The site on this target, small ribosomal subunit protein bS6 from the PVC group, poses a problem of mixed chemistry. Its strands present nonpolar side chains bordered by charged ones, mostly arginines, while a stretch near the C terminus offers small and branched hydrocarbon groups. A binder has to cover the greasy surfaces while accommodating the charges beside them.

Target sequence: MEEGALNKYEAMIILADAVKDTAMEDAIGHVRAEIKKLGGEVDSTTRLGKRAFARPLNKKDAGNYVLIVFSIEGGQLKPLQARLKLSEEVFRTQIVRARPRPASPAKVAEDVLNDNA

Starting binder, a 72-residue minibinder with three helices: SLEERWERKLFRIYRVEIMAAEAVRRGEAGAREDIIRAIESIRKILEMARKKGLEEFARAIEEIIREMEKLL

The predicted pose of the binder on its target:
């Protein structure tokens, strides 16, 4: 019986604008804990800071953006997203598969420019 | 939908900004030149948003470009 493989993912998480610094740490900690509960491992957490939404969310113009890079079994992504949706402080999550080797900023931007999907 | 496609594009552009900031923080060789090229591509994406009348996406992308320029 083979053990499930961990795949590497990147999650962009948008947190409520009104979250204070201490509440921000708690919210990030909650997300990290949910990943660990599902057998995942968090590789890094990067705060982008407050940014305007492209479209208002619940009549809010901005939120706090955090990128979390982590590894987890692919089958756990849906359970993870379901758990995060229950969190009041998490406005949105978007998760994508991380590349096996880090792509450069220029390469990713070029791919977005030429995006066929 | 068009809006969903542009939301996914915008997510990837935010990722580019984070990657750029990390490359500078780590002192990666060639980071500045790579960021310059990334900004060139993102400016073309900005023009596409403007041509399509996607003003809210264009404003978000402009902000990303400004943040990336601070890295230079």
């Amino acid at each position: 019986m083979e053990e499930g493989a961990l795949n590497k993912y990147e999650a962009m998480i948008i947190l409520a604008d009104a979250v204070k610094d201490t509440a921000m740490e708690d919210a990030i900690g909650h997300v990290r804990a949910e990943i660990k509960k599902l057998g995942g491992e968090v590789d890094s957490t990067t705060r982008l800071g407050k940014r305007a939404f492209a479209r208002p969310l619940n009549k809010k113009d901005a939120g706090n953006y955090v990128l979390i890079v982590f590894s987890i079994e692919g089958g756990q992504l849906k359970p993870l997203q379901a758990r995060l949706k229950l969190s009041e402080e998490v406005f949105r999550t978007q998760i994508v598969r991380a590349r096996p080797r880090p792509a450069s900023p220029a390469k990713v931007a070029e791919d977005v420019l030429n995006d066929n999907a | 939908s068009l809006e969903e496609r542009w939301e996914r594009k915008l997510f990837r552009i935010y990722r580019v900004e984070i990657m750029a900031a990390e490359a500078v923080r780590r002192g990666e060789a060639g980071a500045r030149e790579d960021i310059i090229r990334a900004i060139e591509s993102i400016r073309k994406i900005l023009e596409m948003a403007r041509k399509k009348g996607l003003e809210e996406f264009a404003r978000a992308i402009e902000e990303i470009i400004r943040e990336m320029e601070k890295l230079l």

All structures and binding effects here come from computation rather than measurement. Each design is made from, and compared with, the best one so far, called the template.

## Design 1: positions 3, 11 and 57

Binder Glu3 goes to Gln, Phe11 to His and Phe57 to Leu. In the template, Glu3 forms a salt bridge with target Arg55, Phe11 lies on target Met12, Gln94 and Val96, and Phe57 meets target Ala54.

The design ranks worse and is set aside. Gln3 only grazes Ala54, His11 sits against target Met12 and Tyr65, and Leu57 has no lasting partner. Both a charge pair and nonpolar packing are lost, so no single mutation can be blamed.

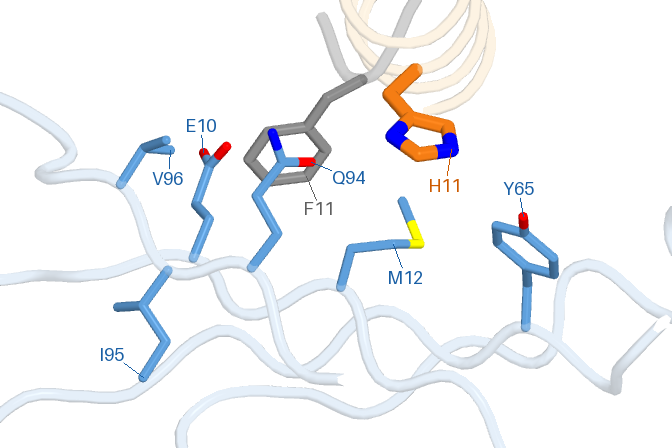
Phe11 to His near target Met12, Tyr65, Gln94 and Val96, with the old side chain gray, the new one orange and target residues blue. These views use one predicted model apiece and draw its polar contacts as dashes; the text goes by what most predictions agree on, which may be fewer bonds.

## Design 2: positions 4, 7 and 56

Binder Glu4, Glu7 and Glu56 each go to Asp, which keeps the charge on a shorter side chain. Glu4 has no stable contact, Glu7 pairs with target Arg92, and Glu56 rests on target Ala54.

Predicted affinity rises, and this becomes the template. Asp4 and Asp7 both form salt bridges with target Arg55, binder Phe57 now packs against that arginine, and Asp56 only brushes Ala54. Better pairing around Arg55 may explain the gain, though the mutations cannot be separated.

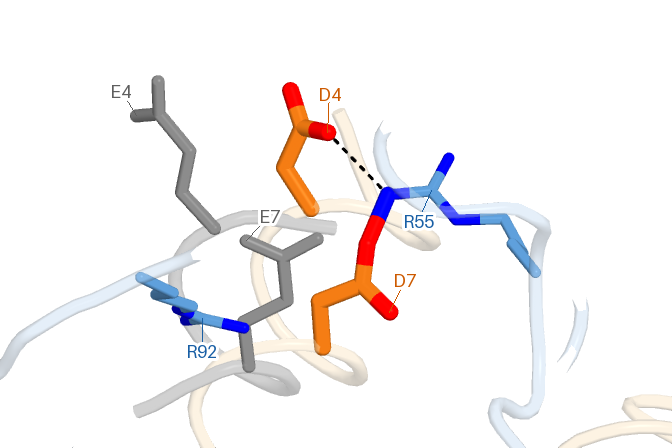
Glu7 to Asp and Glu4 to Asp, with target Arg55 and Arg92.

## Design 3: position 6

Binder Trp6, in helix 1, goes to Ile. The tryptophan makes no consistent contact with the target.

This design is predicted to bind better, so Ile6 is kept. The isoleucine hardly reaches target Ala54, but binder Asp7 adds a salt bridge with target Arg92 and a backbone hydrogen bond to target Gln94. Some contacts disappear, including the Asp4 salt bridge. The benefit is probably indirect, with removal of the bulky ring letting the helix settle differently.

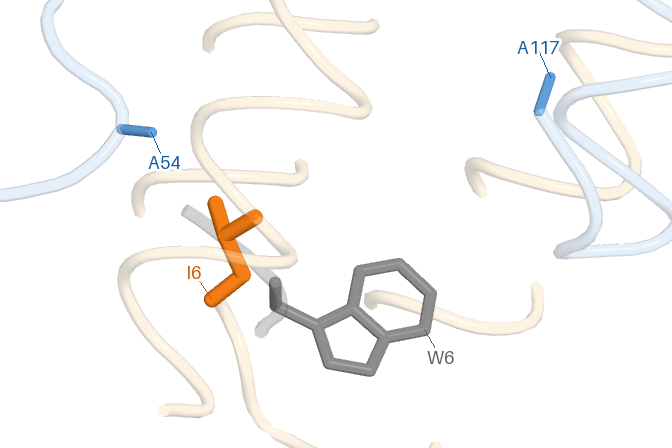
Trp6 to Ile, with target Ala54 and Ala117.

## Design 4: position 45

Binder Ile45 goes to Glu. From helix 2, the isoleucine packs against target Val112 and Leu113.

The mutation is predicted to destabilize the complex and is dropped. Glu45 keeps both neighbors and even adds hydrogen bonds to target Asn116 and the Leu113 backbone. These likely fail to repay the cost of stripping water from a carboxylate placed against hydrocarbon.

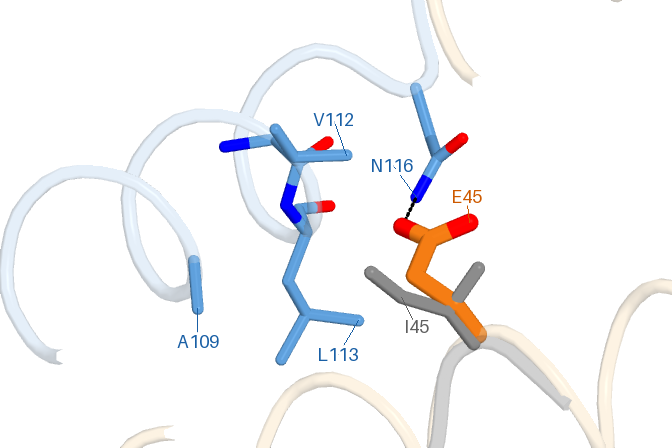
Ile45 to Glu, with target Val112, Leu113 and Asn116.

## Design 5: position 14

Binder Tyr14 goes to Ile. Its ring, midway along helix 1, covers target Met12, Leu48, Arg51 and Tyr65.

Predicted affinity is about the same, and the template stands. The isoleucine loses Leu48 but holds the rest, while nearby contacts rearrange. Nonpolar bulk seems to do the job here without a ring or hydroxyl.

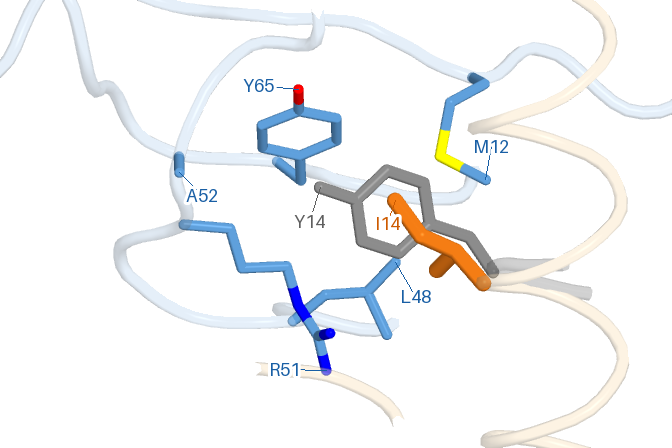
Tyr14 to Ile, with target Met12, Leu48, Arg51 and Tyr65.

## Design 6: position 10

Binder Leu10, in helix 1, goes to Asn. The leucine makes only glancing contact with target Ala54.

The change is predicted to boost binding, and it enters the template. Asn10 packs against Ala54, as binder Ile6 and Ala60 now do, while binder Asp56 lets go. Binder Asp7 also packs against target Arg55. A more compact side chain may let this target loop nestle closer.

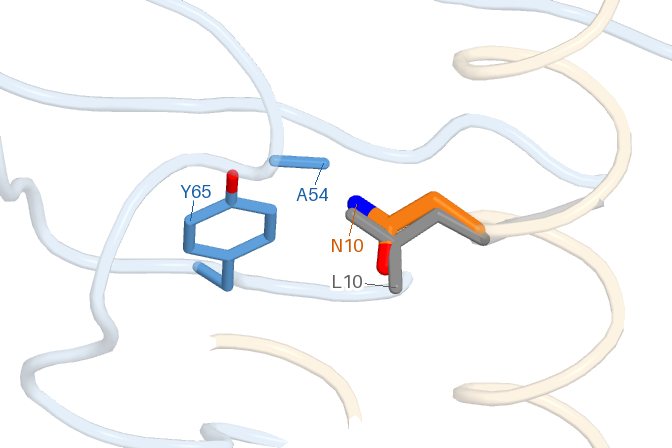
Leu10 to Asn, with target Ala54 and Tyr65.

## Design 7: position 42

Binder Ile42, which rests on target Ala109 from helix 2, goes to Val.

The ranking is essentially unchanged, so Ile42 stays. Valine, one carbon smaller, scarcely reaches Ala109, which suggests that this contact contributes little.

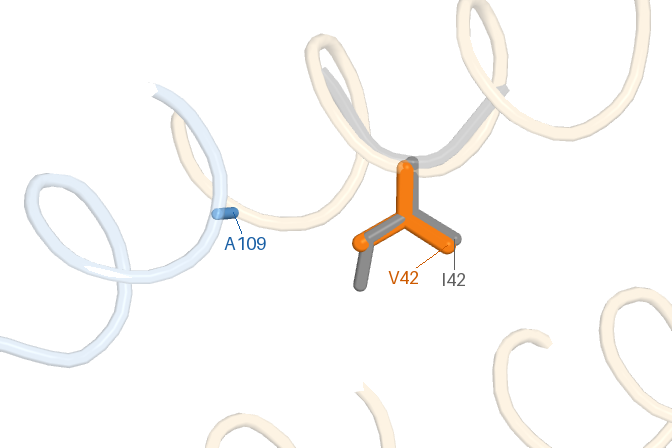
Ile42 to Val, with target Ala109.

## Design 8: position 17

Binder Glu17 goes to Arg, reversing the charge of a helix 1 residue that forms a salt bridge with target Arg51.

Predicted affinity falls sharply, and the mutation is discarded. Arg17 puts a positive charge close to Arg51, and binder Asp7 loses its hydrogen bond to target Gln94. Binder Glu67 picks up a salt bridge with Arg51, but that apparently cannot make up for turning attraction into repulsion.

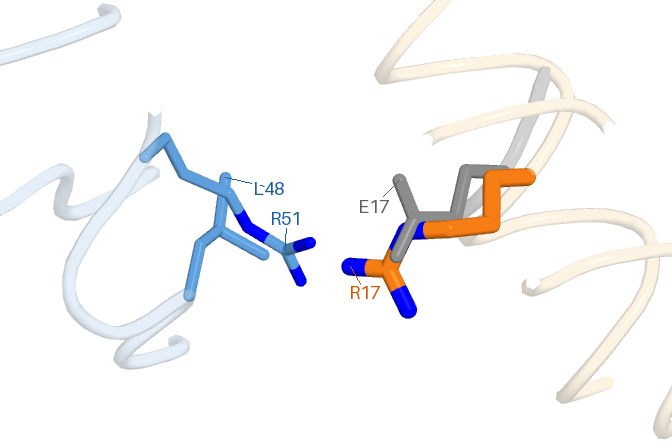
Glu17 to Arg, with target Leu48 and Arg51.

## Design 9: position 22

Binder Glu22, in helix 1, goes to Leu. It touches target Thr46 in earlier models but has no steady partner in the current template.

This design ranks far worse and is not kept. Its position on the target cannot be modelled with confidence, and the template's contacts do not explain so large a loss.

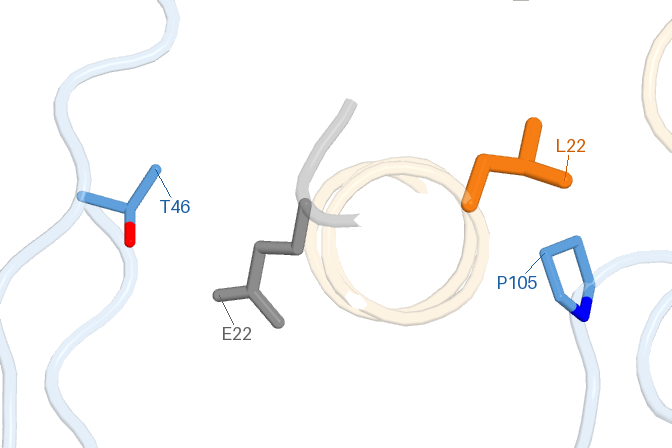
Glu22 to Leu, laid onto the template's pose, with target Thr46 and Pro105.

## Design 10: position 15

Binder Arg15 goes to Met. The arginine reaches from helix 1 to form a salt bridge with target Glu10.

Binding is predicted to be much as before, and the template is retained. Met15 gives up Glu10 and leans on target Leu67. Either the new nonpolar contact offsets the salt bridge, or that bridge is worth little.

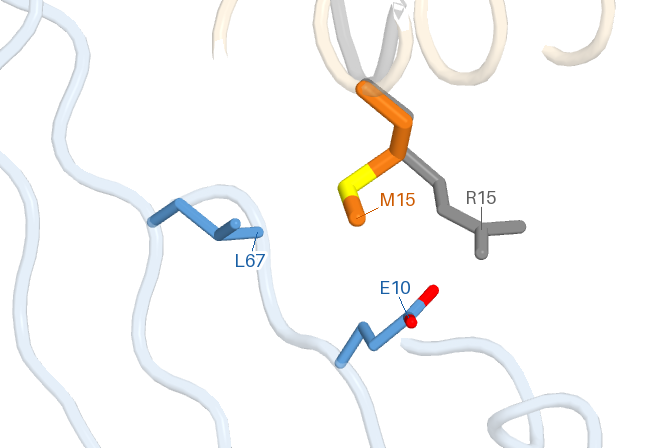
Arg15 to Met, with target Glu10 and Leu67.

## Design 11: position 7

Binder Asp7 goes to Met. The aspartate forms salt bridges with target Arg55 and Arg92, plus a backbone hydrogen bond to target Gln94.

The mutation is predicted to diminish binding greatly, so Asp7 remains. Met7 keeps the hydrogen bond and packs against Arg92, but the salt bridges are gone, and binder Ile6 and Phe57 stop packing on target Ala54. A negative charge between the arginines probably anchors this whole region.

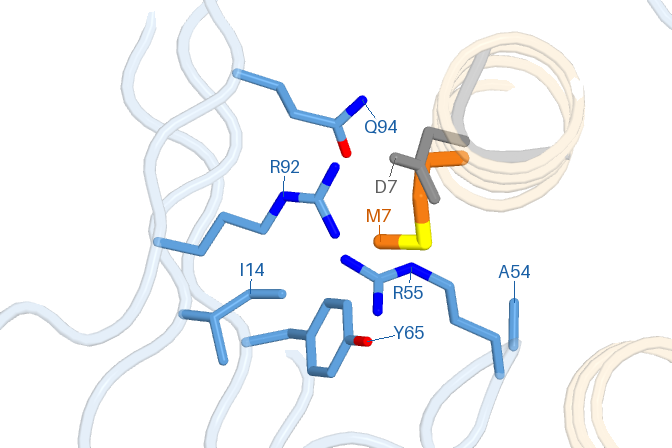
Asp7 to Met, with target Ala54, Arg55, Arg92 and Gln94.

## Design 12: position 60

Binder Ala60, in helix 3, goes to Ser. Its methyl group touches target Ala54.

The design ranks about level with the template and does not replace it. Ser60 keeps the contact, so the position appears to tolerate a small polar group.

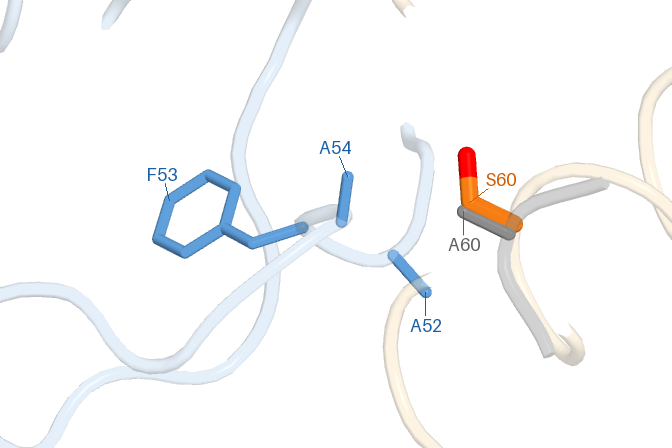
Ala60 to Ser, with target Ala52, Phe53 and Ala54.

## Design 13: position 11

Binder Phe11 goes to Ile. The ring spreads across the target's strands, touching Glu10, Met12, Leu67, Gln94 and Val96.

The result is predicted to bind far worse, and Phe11 stays. Ile11 reaches only Met12 and Gln94, and binder Asp7 loses its backbone hydrogen bond. Being nonpolar is apparently not enough: a branched side chain cannot cover what the broad, flat ring does. The histidine in design 1 also loses Val96, though other mutations accompany it.

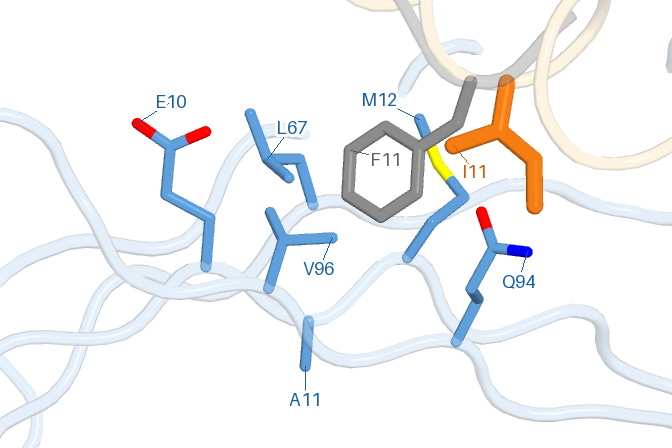
Phe11 to Ile, with target Glu10, Met12, Leu67, Gln94 and Val96.

## Design 14: positions 7, 9 and 11

Binder Asp7 goes to Asn, Lys9 to Arg and Phe11 to Leu. Asp7 links target Arg55, Arg92 and Gln94, Lys9 lies against target Val112, and Phe11 covers the patch around target Met12.

Predicted affinity falls steeply, and none of the mutations is carried forward. No reliable binding pose emerges. Losing both the charge at 7 and the ring at 11 is a plausible cause, given designs 11 and 13, but the share of each mutation is unknown.

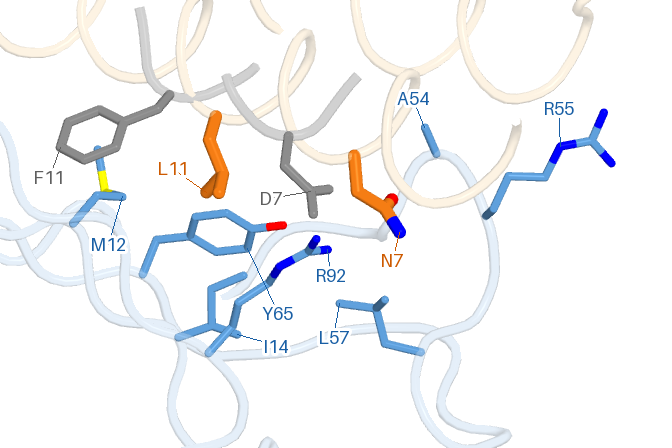
Phe11 to Leu and Asp7 to Asn, with target Met12, Arg55, Tyr65 and Arg92.

## Design 15: position 45

Binder Ile45, packed against target Val112 and Leu113, goes to Val.

The predicted stability of the complex hardly moves, and the template keeps Ile45. Valine holds both contacts. Set beside the glutamate of design 4, this suggests that nonpolar character matters more here than exact size.

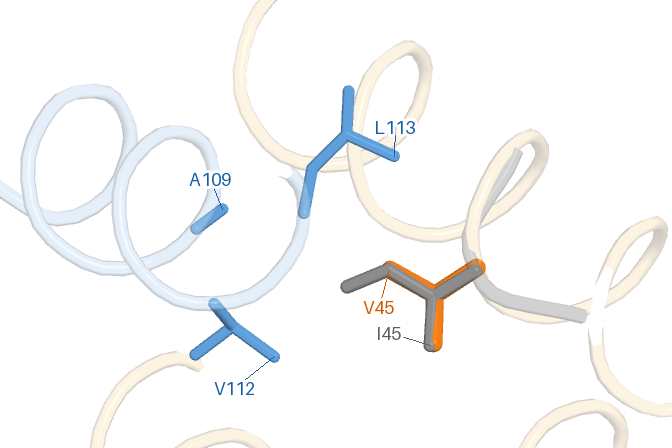
Ile45 to Val, with target Ala109, Val112 and Leu113.

## Design 16: position 34

Binder Asp34, in helix 2, goes to Asn. It hydrogen bonds to target Ser104 and the Ala106 backbone, and packs against target Pro105 and Ala106.

This design ranks about the same, leaving the template in place. Asn34 retains only the packing on Ala106. The lost hydrogen bonds seem to add little, perhaps because water can replace them.

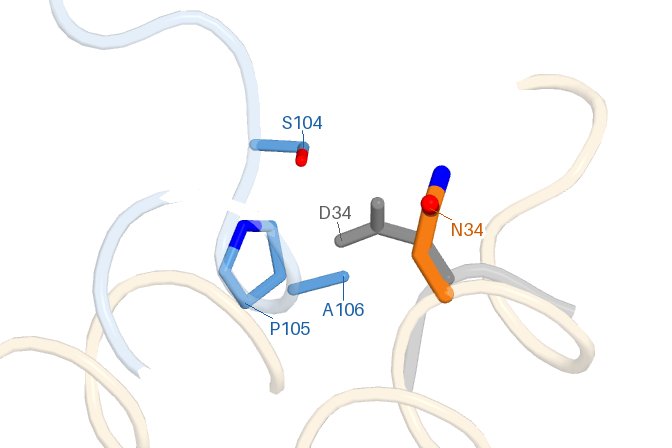
Asp34 to Asn, with target Ser104, Pro105 and Ala106.

## What the target wants

The best overall is design 6, which ranks far better than the start and has a confidently predicted interface. It carries Glu4, Glu7 and Glu56 to Asp, Trp6 to Ile, and Leu10 to Asn.

Final binder: SLEDRIDRKNFRIYRVEIMAAEAVRRGEAGAREDIIRAIESIRKILEMARKKGLEDFARAIEEIIREMEKLL

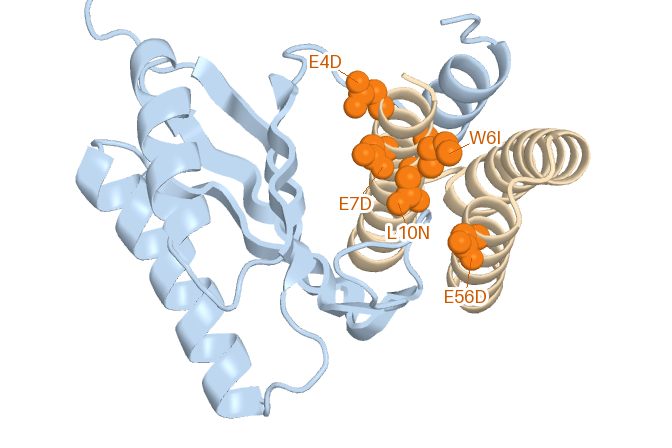
The final complex, with the target pale blue, the binder pale orange and side chains that differ from the start as orange spheres.

The predictions favor an interface carried by binder helix 1, with Phe11 covering the target's strands around Met12 and Val96, Asp7 between target Arg55 and Arg92, and Glu17 facing target Arg51. Near target Ala54, they prefer Ile at binder position 6 and Asn at 10 to the original Trp and Leu, and accept Ala or Ser at 60.

The target's C-terminal region meets binder Val16, Met19 and Ala20, which are untested, and helix 2, where position 45 favors a nonpolar side chain such as Ile or Val. There is latitude at binder positions 14 (Tyr or Ile), 15 (Arg or Met), 34 (Asp or Asn) and 42 (Ile or Val).

The predictions argue against removing the charge at binder position 7, reversing it at 17, giving up the phenyl ring at 11, or placing a carboxylate at 45. They also disfavor Leu in place of Glu22, although the reason is unclear.